# Mutations in a minibinder against a DUF6932 family protein

The starting design is a helical minibinder of 72 residues, set against a short helix and the surrounding loops of a DUF6932 family protein from *Dolichospermum circinale*.

Target: MIFTFNQNGNLLPGIHLTNWEEIEEYLAYNKRRKNLLSGLKQGCEILKQCGCHRIYIGGSFVTTKRLPNDFDVCWEDDEVDFKLLKELDPVLHPSSRRSAQKNKYGWEFSIANNTFEDPFTTCLEFFQQDRNGNIKGIVVVDL

Starting design: SAYDELEKKLKIKVKFMLNQPLSSKKINEFKEYFFEQAEENLSDKKDRKRIKKLAKKYRKVLEAQLAIQLAQ

A model of the two together, with the target as the first chain:
């Protein structure tokens, strides 16, 4: 499988391993999506330089929506040098506002294991649900 | 209403949690969160009691699901 979508346009439940080549080939099929992918890769390259080994891509980019409108990526922080991250690009540092990240990269970057909205749901878990609480799939890329 | 919004949020969260790995810590935090949200968002004493009753009810549902997960 590269990308299997259900009748609602969502990935089947699970965390689906992929790579930049597959994402470019199957998900970056129009100008909007190519621009989003370019911005995502730029931010992820900085995270990689700081020790990030894995990111998870969610939101409407990983759906059948032709013009995606919510751009969520979360990253694993367990080996990340936060001091170096702040030096290389303070916009990607967790102290930065998500709007600054979206303006610079087109994506909102979250730490995967941080809580989101409530004290018991991680960002990684939150991105695996739709607005009604139904589980949906996301993709993972090793950096 | 504030009650209807909080009740909906609670039920959506339970639906999601039933499909995720659970722990006693996570389930307790769910209950405490909605107790706090009831106090913060609901001015009517009866409505606060109703949300707390629902949180307790669904805590038991989540605990039953945790028991199933641990048996697997």

Residues numbered above 100 belong to the target, and the rest to the binder. On the binder's first helix, Ile12 rests on Asn132, Lys13 forms a salt bridge with Asp118, Lys15 hydrogen-bonds to Asn134, and Phe16 lies across Glu125, Gln129 and Gly133. On the second, Lys26 pairs with Glu125. Side chains from both helices, including Met17, Phe30 and Tyr33, surround Phe120.

All structures and changes in binding described here are computational predictions, not experimental observations. Each variant is made from, and compared with, the working design, the best so far.

## F16S and K26Y

The F16S and K26Y variant ranks lower and is set aside. Serine removes the ring that covered Glu125, Gln129 and Gly133, while tyrosine lacks the charge that paired Lys26 with Glu125. The variant cannot be placed reliably on the target, and either loss could be responsible.

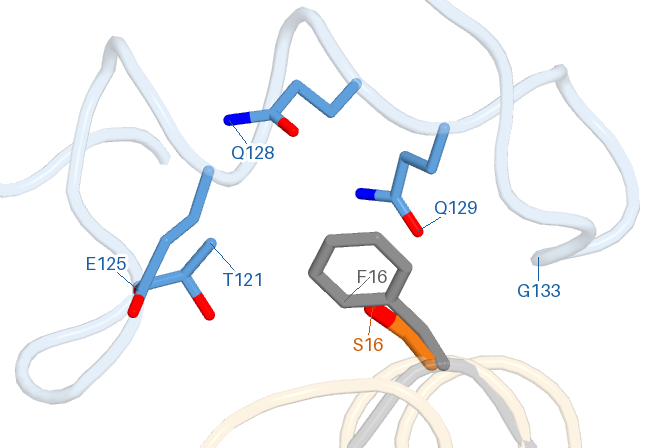
F16S overlaid on the earlier pose near Glu125, Gln129 and Gly133, with the old side chain gray, the new one orange and target residues blue. Each close-up shows one of several predicted models, with close polar atoms joined by dashes; the description keeps to bonds found in a majority of the models.

## M17I and Q20M

Together, M17I and Q20M are predicted to be advantageous and enter the working design. Ile17 keeps methionine's contact with Phe120. In the loop after the first helix, Gln20 only grazed Glu125 and Ile135, whereas Met20 settles against Glu125, suggesting that a less polar side chain fits here.

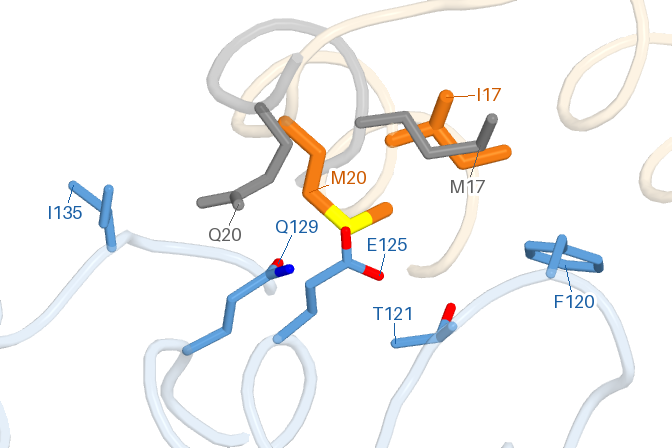
Q20M and M17I beside Phe120, Glu125 and Ile135.

## A2K and M20F

With A2K and M20F, the design ranks higher, and both are kept. Position 2 makes no lasting target contact with either residue. Phe20 extends the packing from Glu125 to Gln128 and Ile135, so its broad ring is the likelier source of the gain.

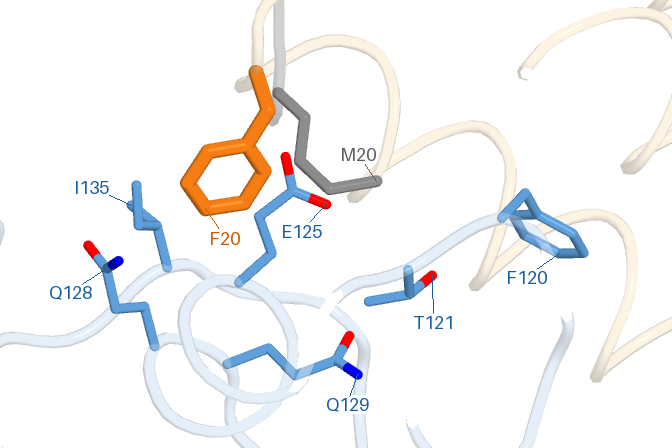
M20F with Glu125, Gln128 and Ile135.

## F16Q and E36K

The pair F16Q and E36K is predicted to bind better and is carried forward. Gln16 retains Gln129 and Gly133 but gives up phenylalanine's contacts with Glu125, Phe126 and Gln128. Position 36 stays off the target, and Glu29 regains contact with Phe120. A polar residue may suit this largely polar patch, though the contacts do not clearly explain the gain.

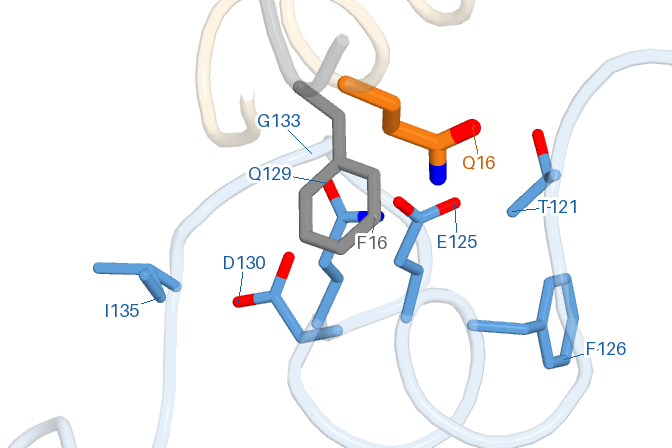
F16Q near Glu125, Gln129 and Gly133.

## N19R and F20L

Combining N19R with F20L ranks far lower, with no dependable pose. Asn19, on the first helix, hydrogen-bonded to Gln129 and the Gly133 backbone while touching Ile135. Arginine is probably too long to reproduce that arrangement, and leucine offers less surface than Phe20.

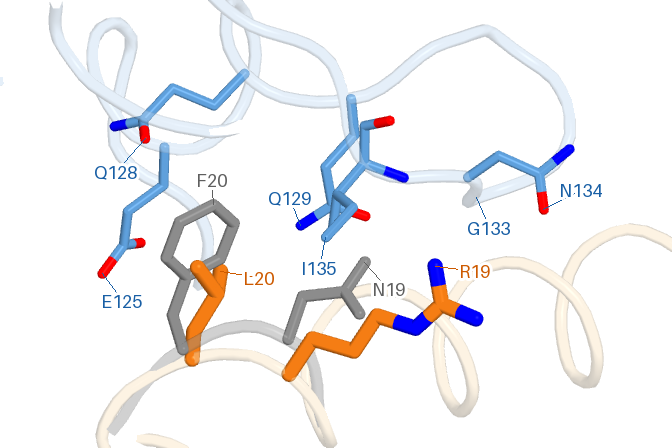
F20L and N19R beside Gln129, Gly133 and Ile135.

## K26N and F30M

K26N with F30M is predicted to be highly damaging. Both new residues still touch Phe120, but neutral Asn26 loses the salt bridge to Glu125, and Met30 replaces a rigid ring with a flexible chain. Either the charge or the aromatic packing may be what is missed.

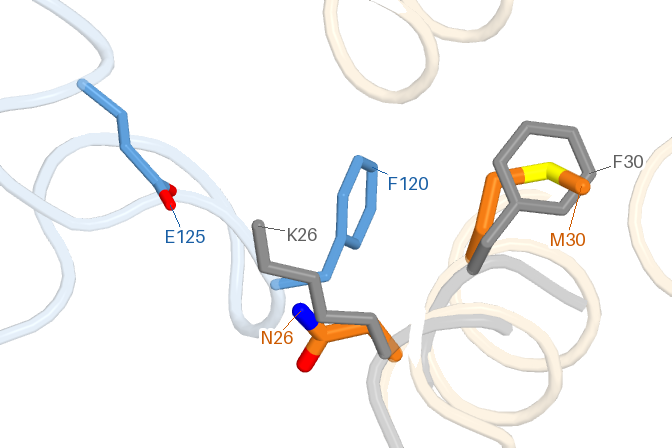
K26N and F30M with Phe120 and Glu125.

## E29R and A55V

The variant carrying E29R and A55V ranks higher and becomes the working design. Glu29, on the second helix, lay against Pro119 and Phe120. Arg29 stays on Pro119 and hydrogen-bonds to its backbone, plausibly helping because arginine can donate to a carbonyl where glutamate cannot. Position 55, on the third helix, remains clear of the target.

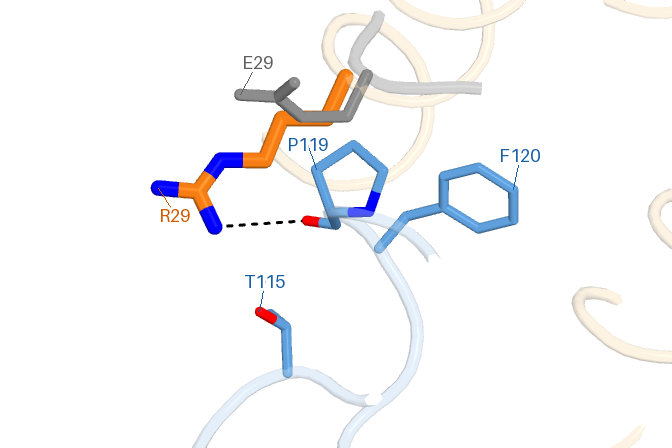
E29R next to Pro119 and Phe120.

## Q16T and F20L

Predicted binding is much worse with Q16T and F20L. Thr16 trades a hydrogen bond to the Asp130 backbone for one to Gln129. Leu20 keeps Glu125 but loses Gln128, Gln129 and Ile135, and Asn19 loses its hydrogen bonds. The Phe20 ring may therefore help hold its neighbour in place.

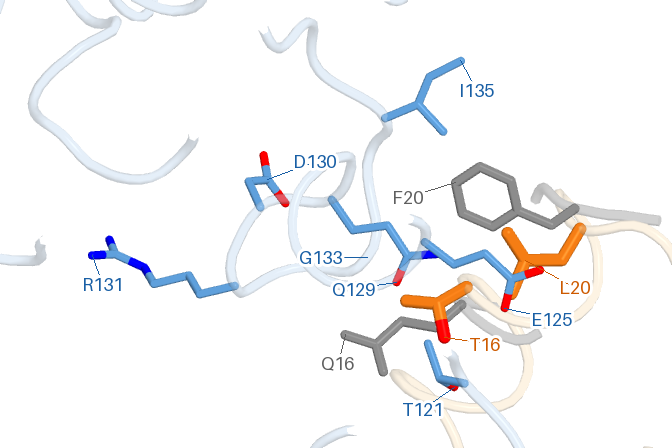
Q16T and F20L among Glu125, Gln129, Asp130 and Ile135.

## K13Y and F20D

The mutations K13Y and F20D rank far lower and leave the binding mode uncertain. Tyrosine cannot preserve the salt bridge from Lys13 to Asp118. Aspartate removes the Phe20 ring and would bring a negative charge near Glu125, probably causing repulsion.

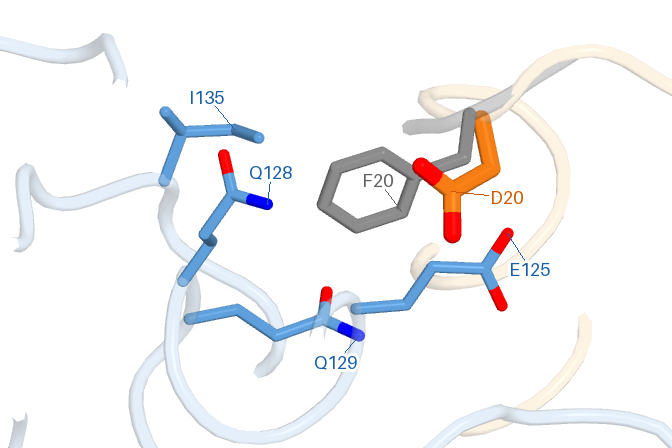
F20D overlaid on the earlier pose near Glu125, Gln128 and Gln129.

## Q16S and I17L

Q16S and I17L are predicted to be advantageous, and the working design adopts them. Ser16 hydrogen-bonds to Gln129 in place of glutamine's packing and its bond to the Asp130 backbone, while Leu17 maintains contact with Phe120. Serine also appeared in the lower-ranking F16S and K26Y variant, which points to K26Y or the different background as the difficulty there.

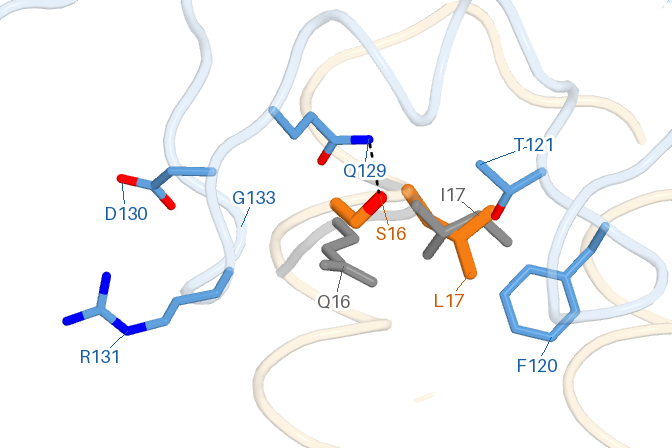
Q16S and I17L with Phe120, Gln129 and Asp130.

## F20K and F34P

Introducing F20K and F34P is predicted to be severely damaging, and no clear pose emerges. Lysine lacks the flat face that Phe20 laid on Glu125, Gln128 and Gln129. Phe34 only brushed Phe120, but proline could distort the second helix.

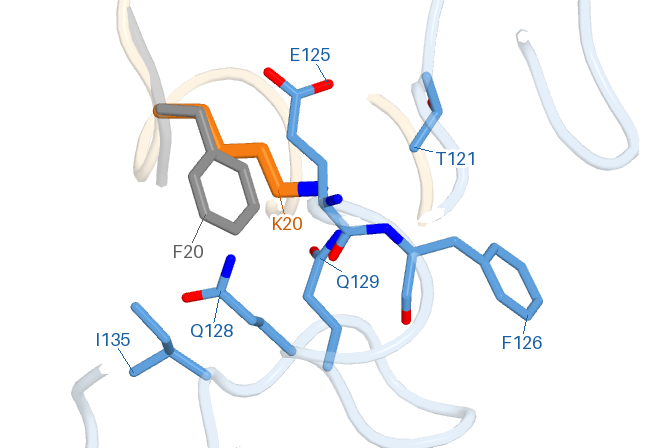
F20K overlaid on the earlier pose beside Glu125, Gln128 and Gln129.

## F20M and R29L

The F20M and R29L variant ranks much lower and has no reliable placement. Leucine's side chain cannot make Arg29's hydrogen bond to Pro119. Methionine, although part of an earlier gain over glutamine, then covered less of the target than phenylalanine does.

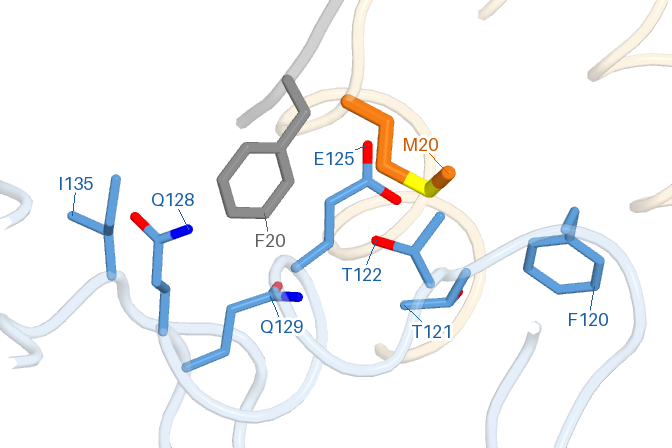
F20M overlaid on the earlier pose near Glu125, Gln128 and Ile135.

## K13M and F20Y

With K13M and F20Y, the design is predicted to bind far worse, and its position is unresolved. Methionine resembles Lys13 in shape but has no charge to offer Asp118. Tyrosine keeps the ring at position 20 while adding a hydroxyl that must be accommodated.

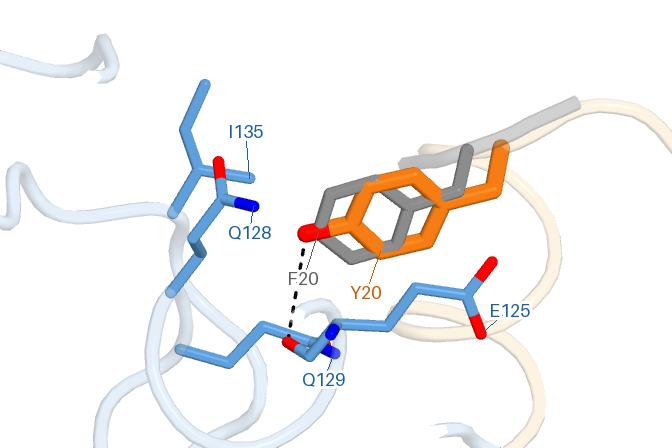
F20Y with Glu125, Gln128, Gln129 and Ile135.

## K2A and F20Q

Reverting to the starting residues through K2A and F20Q ranks far lower. Position 2 still lies off the interface, while Gln20 holds only Glu125. Asn19's hydrogen bonds and Arg29's packing on Pro119 disappear, although Lys26 gains contact with Phe120. As with leucine, losing the ring seems to unsettle other contacts.

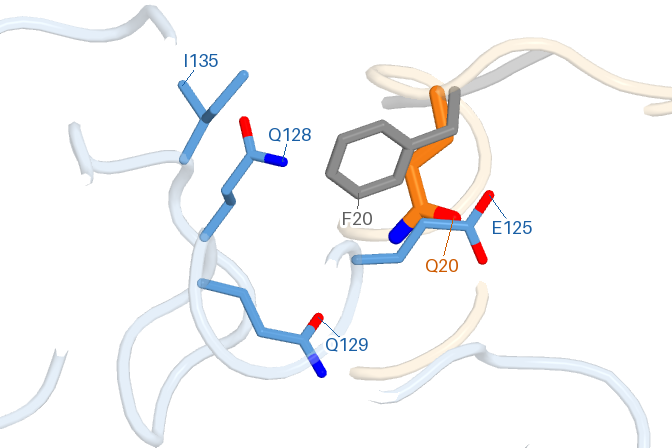
F20Q beside Glu125, Gln128 and Gln129.

## F20Y and Y33W

F20Y paired with Y33W is predicted to bind worse. Tyr20 hydrogen-bonds to the Glu125 backbone but loses Gln128, while the larger Trp33 adds Asp118 to its packing on Pro119 and Phe120. These new contacts bring no net benefit. The milder decline suggests that K13M contributed to the earlier result with tyrosine.

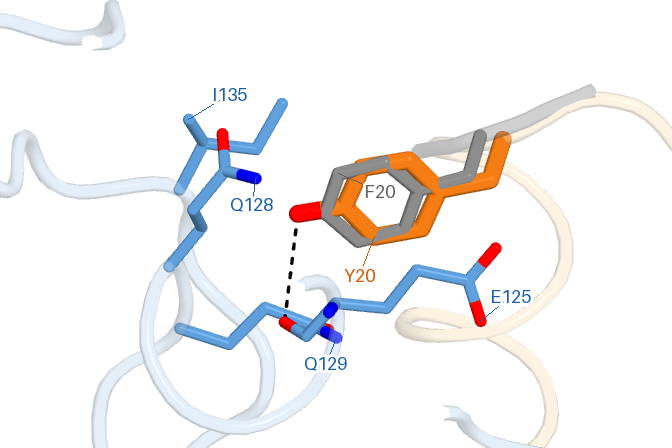
F20Y near Glu125, Gln128 and Gln129.

## K13R and K26L

The combination of K13R and K26L ranks far lower and yields no trustworthy pose. Arginine retains the charge facing Asp118, though with a different shape, whereas leucine cannot form Lys26's salt bridge to Glu125. Every replacement of Lys26 has accompanied a decline, implicating that bridge without isolating it.

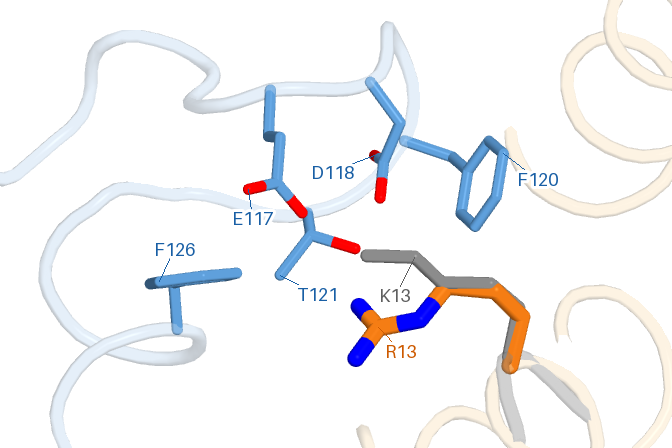
K13R overlaid on the earlier pose near Asp118 and Phe120.

## I12D and F20K

I12D and F20K together are predicted to be very damaging, again without a settled pose. Aspartate puts a charge where Ile12 packed against Asn132. Lys20 might in principle pair with Glu125, but neither variant containing it suggests that this makes up for the ring.

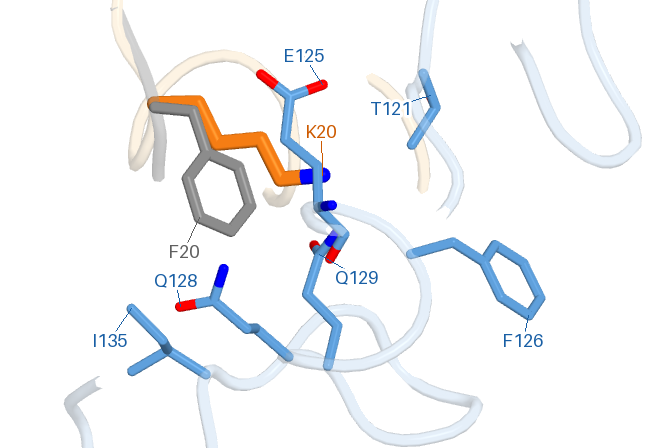
F20K overlaid on the earlier pose beside Glu125, Gln129 and Ile135.

## The resulting design

The best design is the one reached with Q16S and I17L. It ranks far higher than the start, and its interface is predicted with confidence. Its accumulated mutations are A2K, F16S, M17L, Q20F, E29R, E36K and A55V.

Final design: SKYDELEKKLKIKVKSLLNFPLSSKKINRFKEYFFKQAEENLSDKKDRKRIKKLVKKYRKVLEAQLAIQLAQ

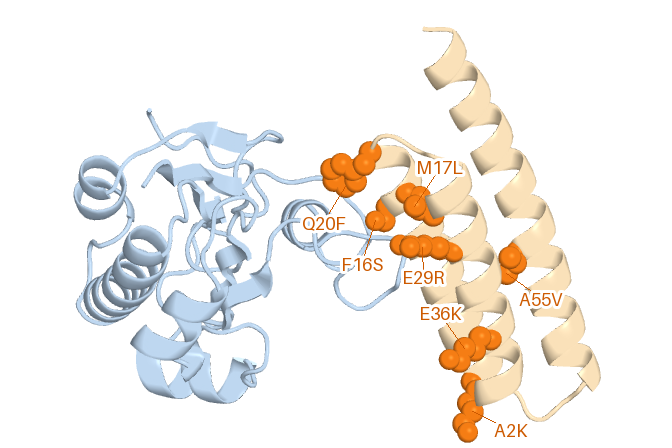
The final complex, with the target pale blue, the binder pale orange and side chains that differ from the start as orange spheres.

## What the target wants from a binder

Mutations always came in pairs, so individual preferences are inferences. Most consistently, the predictions favor phenylalanine at binder position 20, spread over the target's Glu125, Gln128 and Gln129. Every variant replacing it ranks lower, whether with an aliphatic, polar or charged residue or with tyrosine.

Around the target's Phe120, the predictions favor hydrophobic packing from Leu17, Phe30 and Tyr33, flanked by Lys13 paired with Asp118, Lys26 paired with Glu125, and Arg29 bonded to the Pro119 backbone. Near Gln129 they favor compact hydrogen-bonding side chains, Ser16 and Asn19, while Ile12 and Lys15 meet Asn132 and Asn134. Positions 2, 36 and 55 have no evident interface role.

The changes to avoid, on these predictions, are replacing Phe20 or either salt-bridging lysine, lengthening Asn19, making position 12 acidic, and putting proline in the second helix.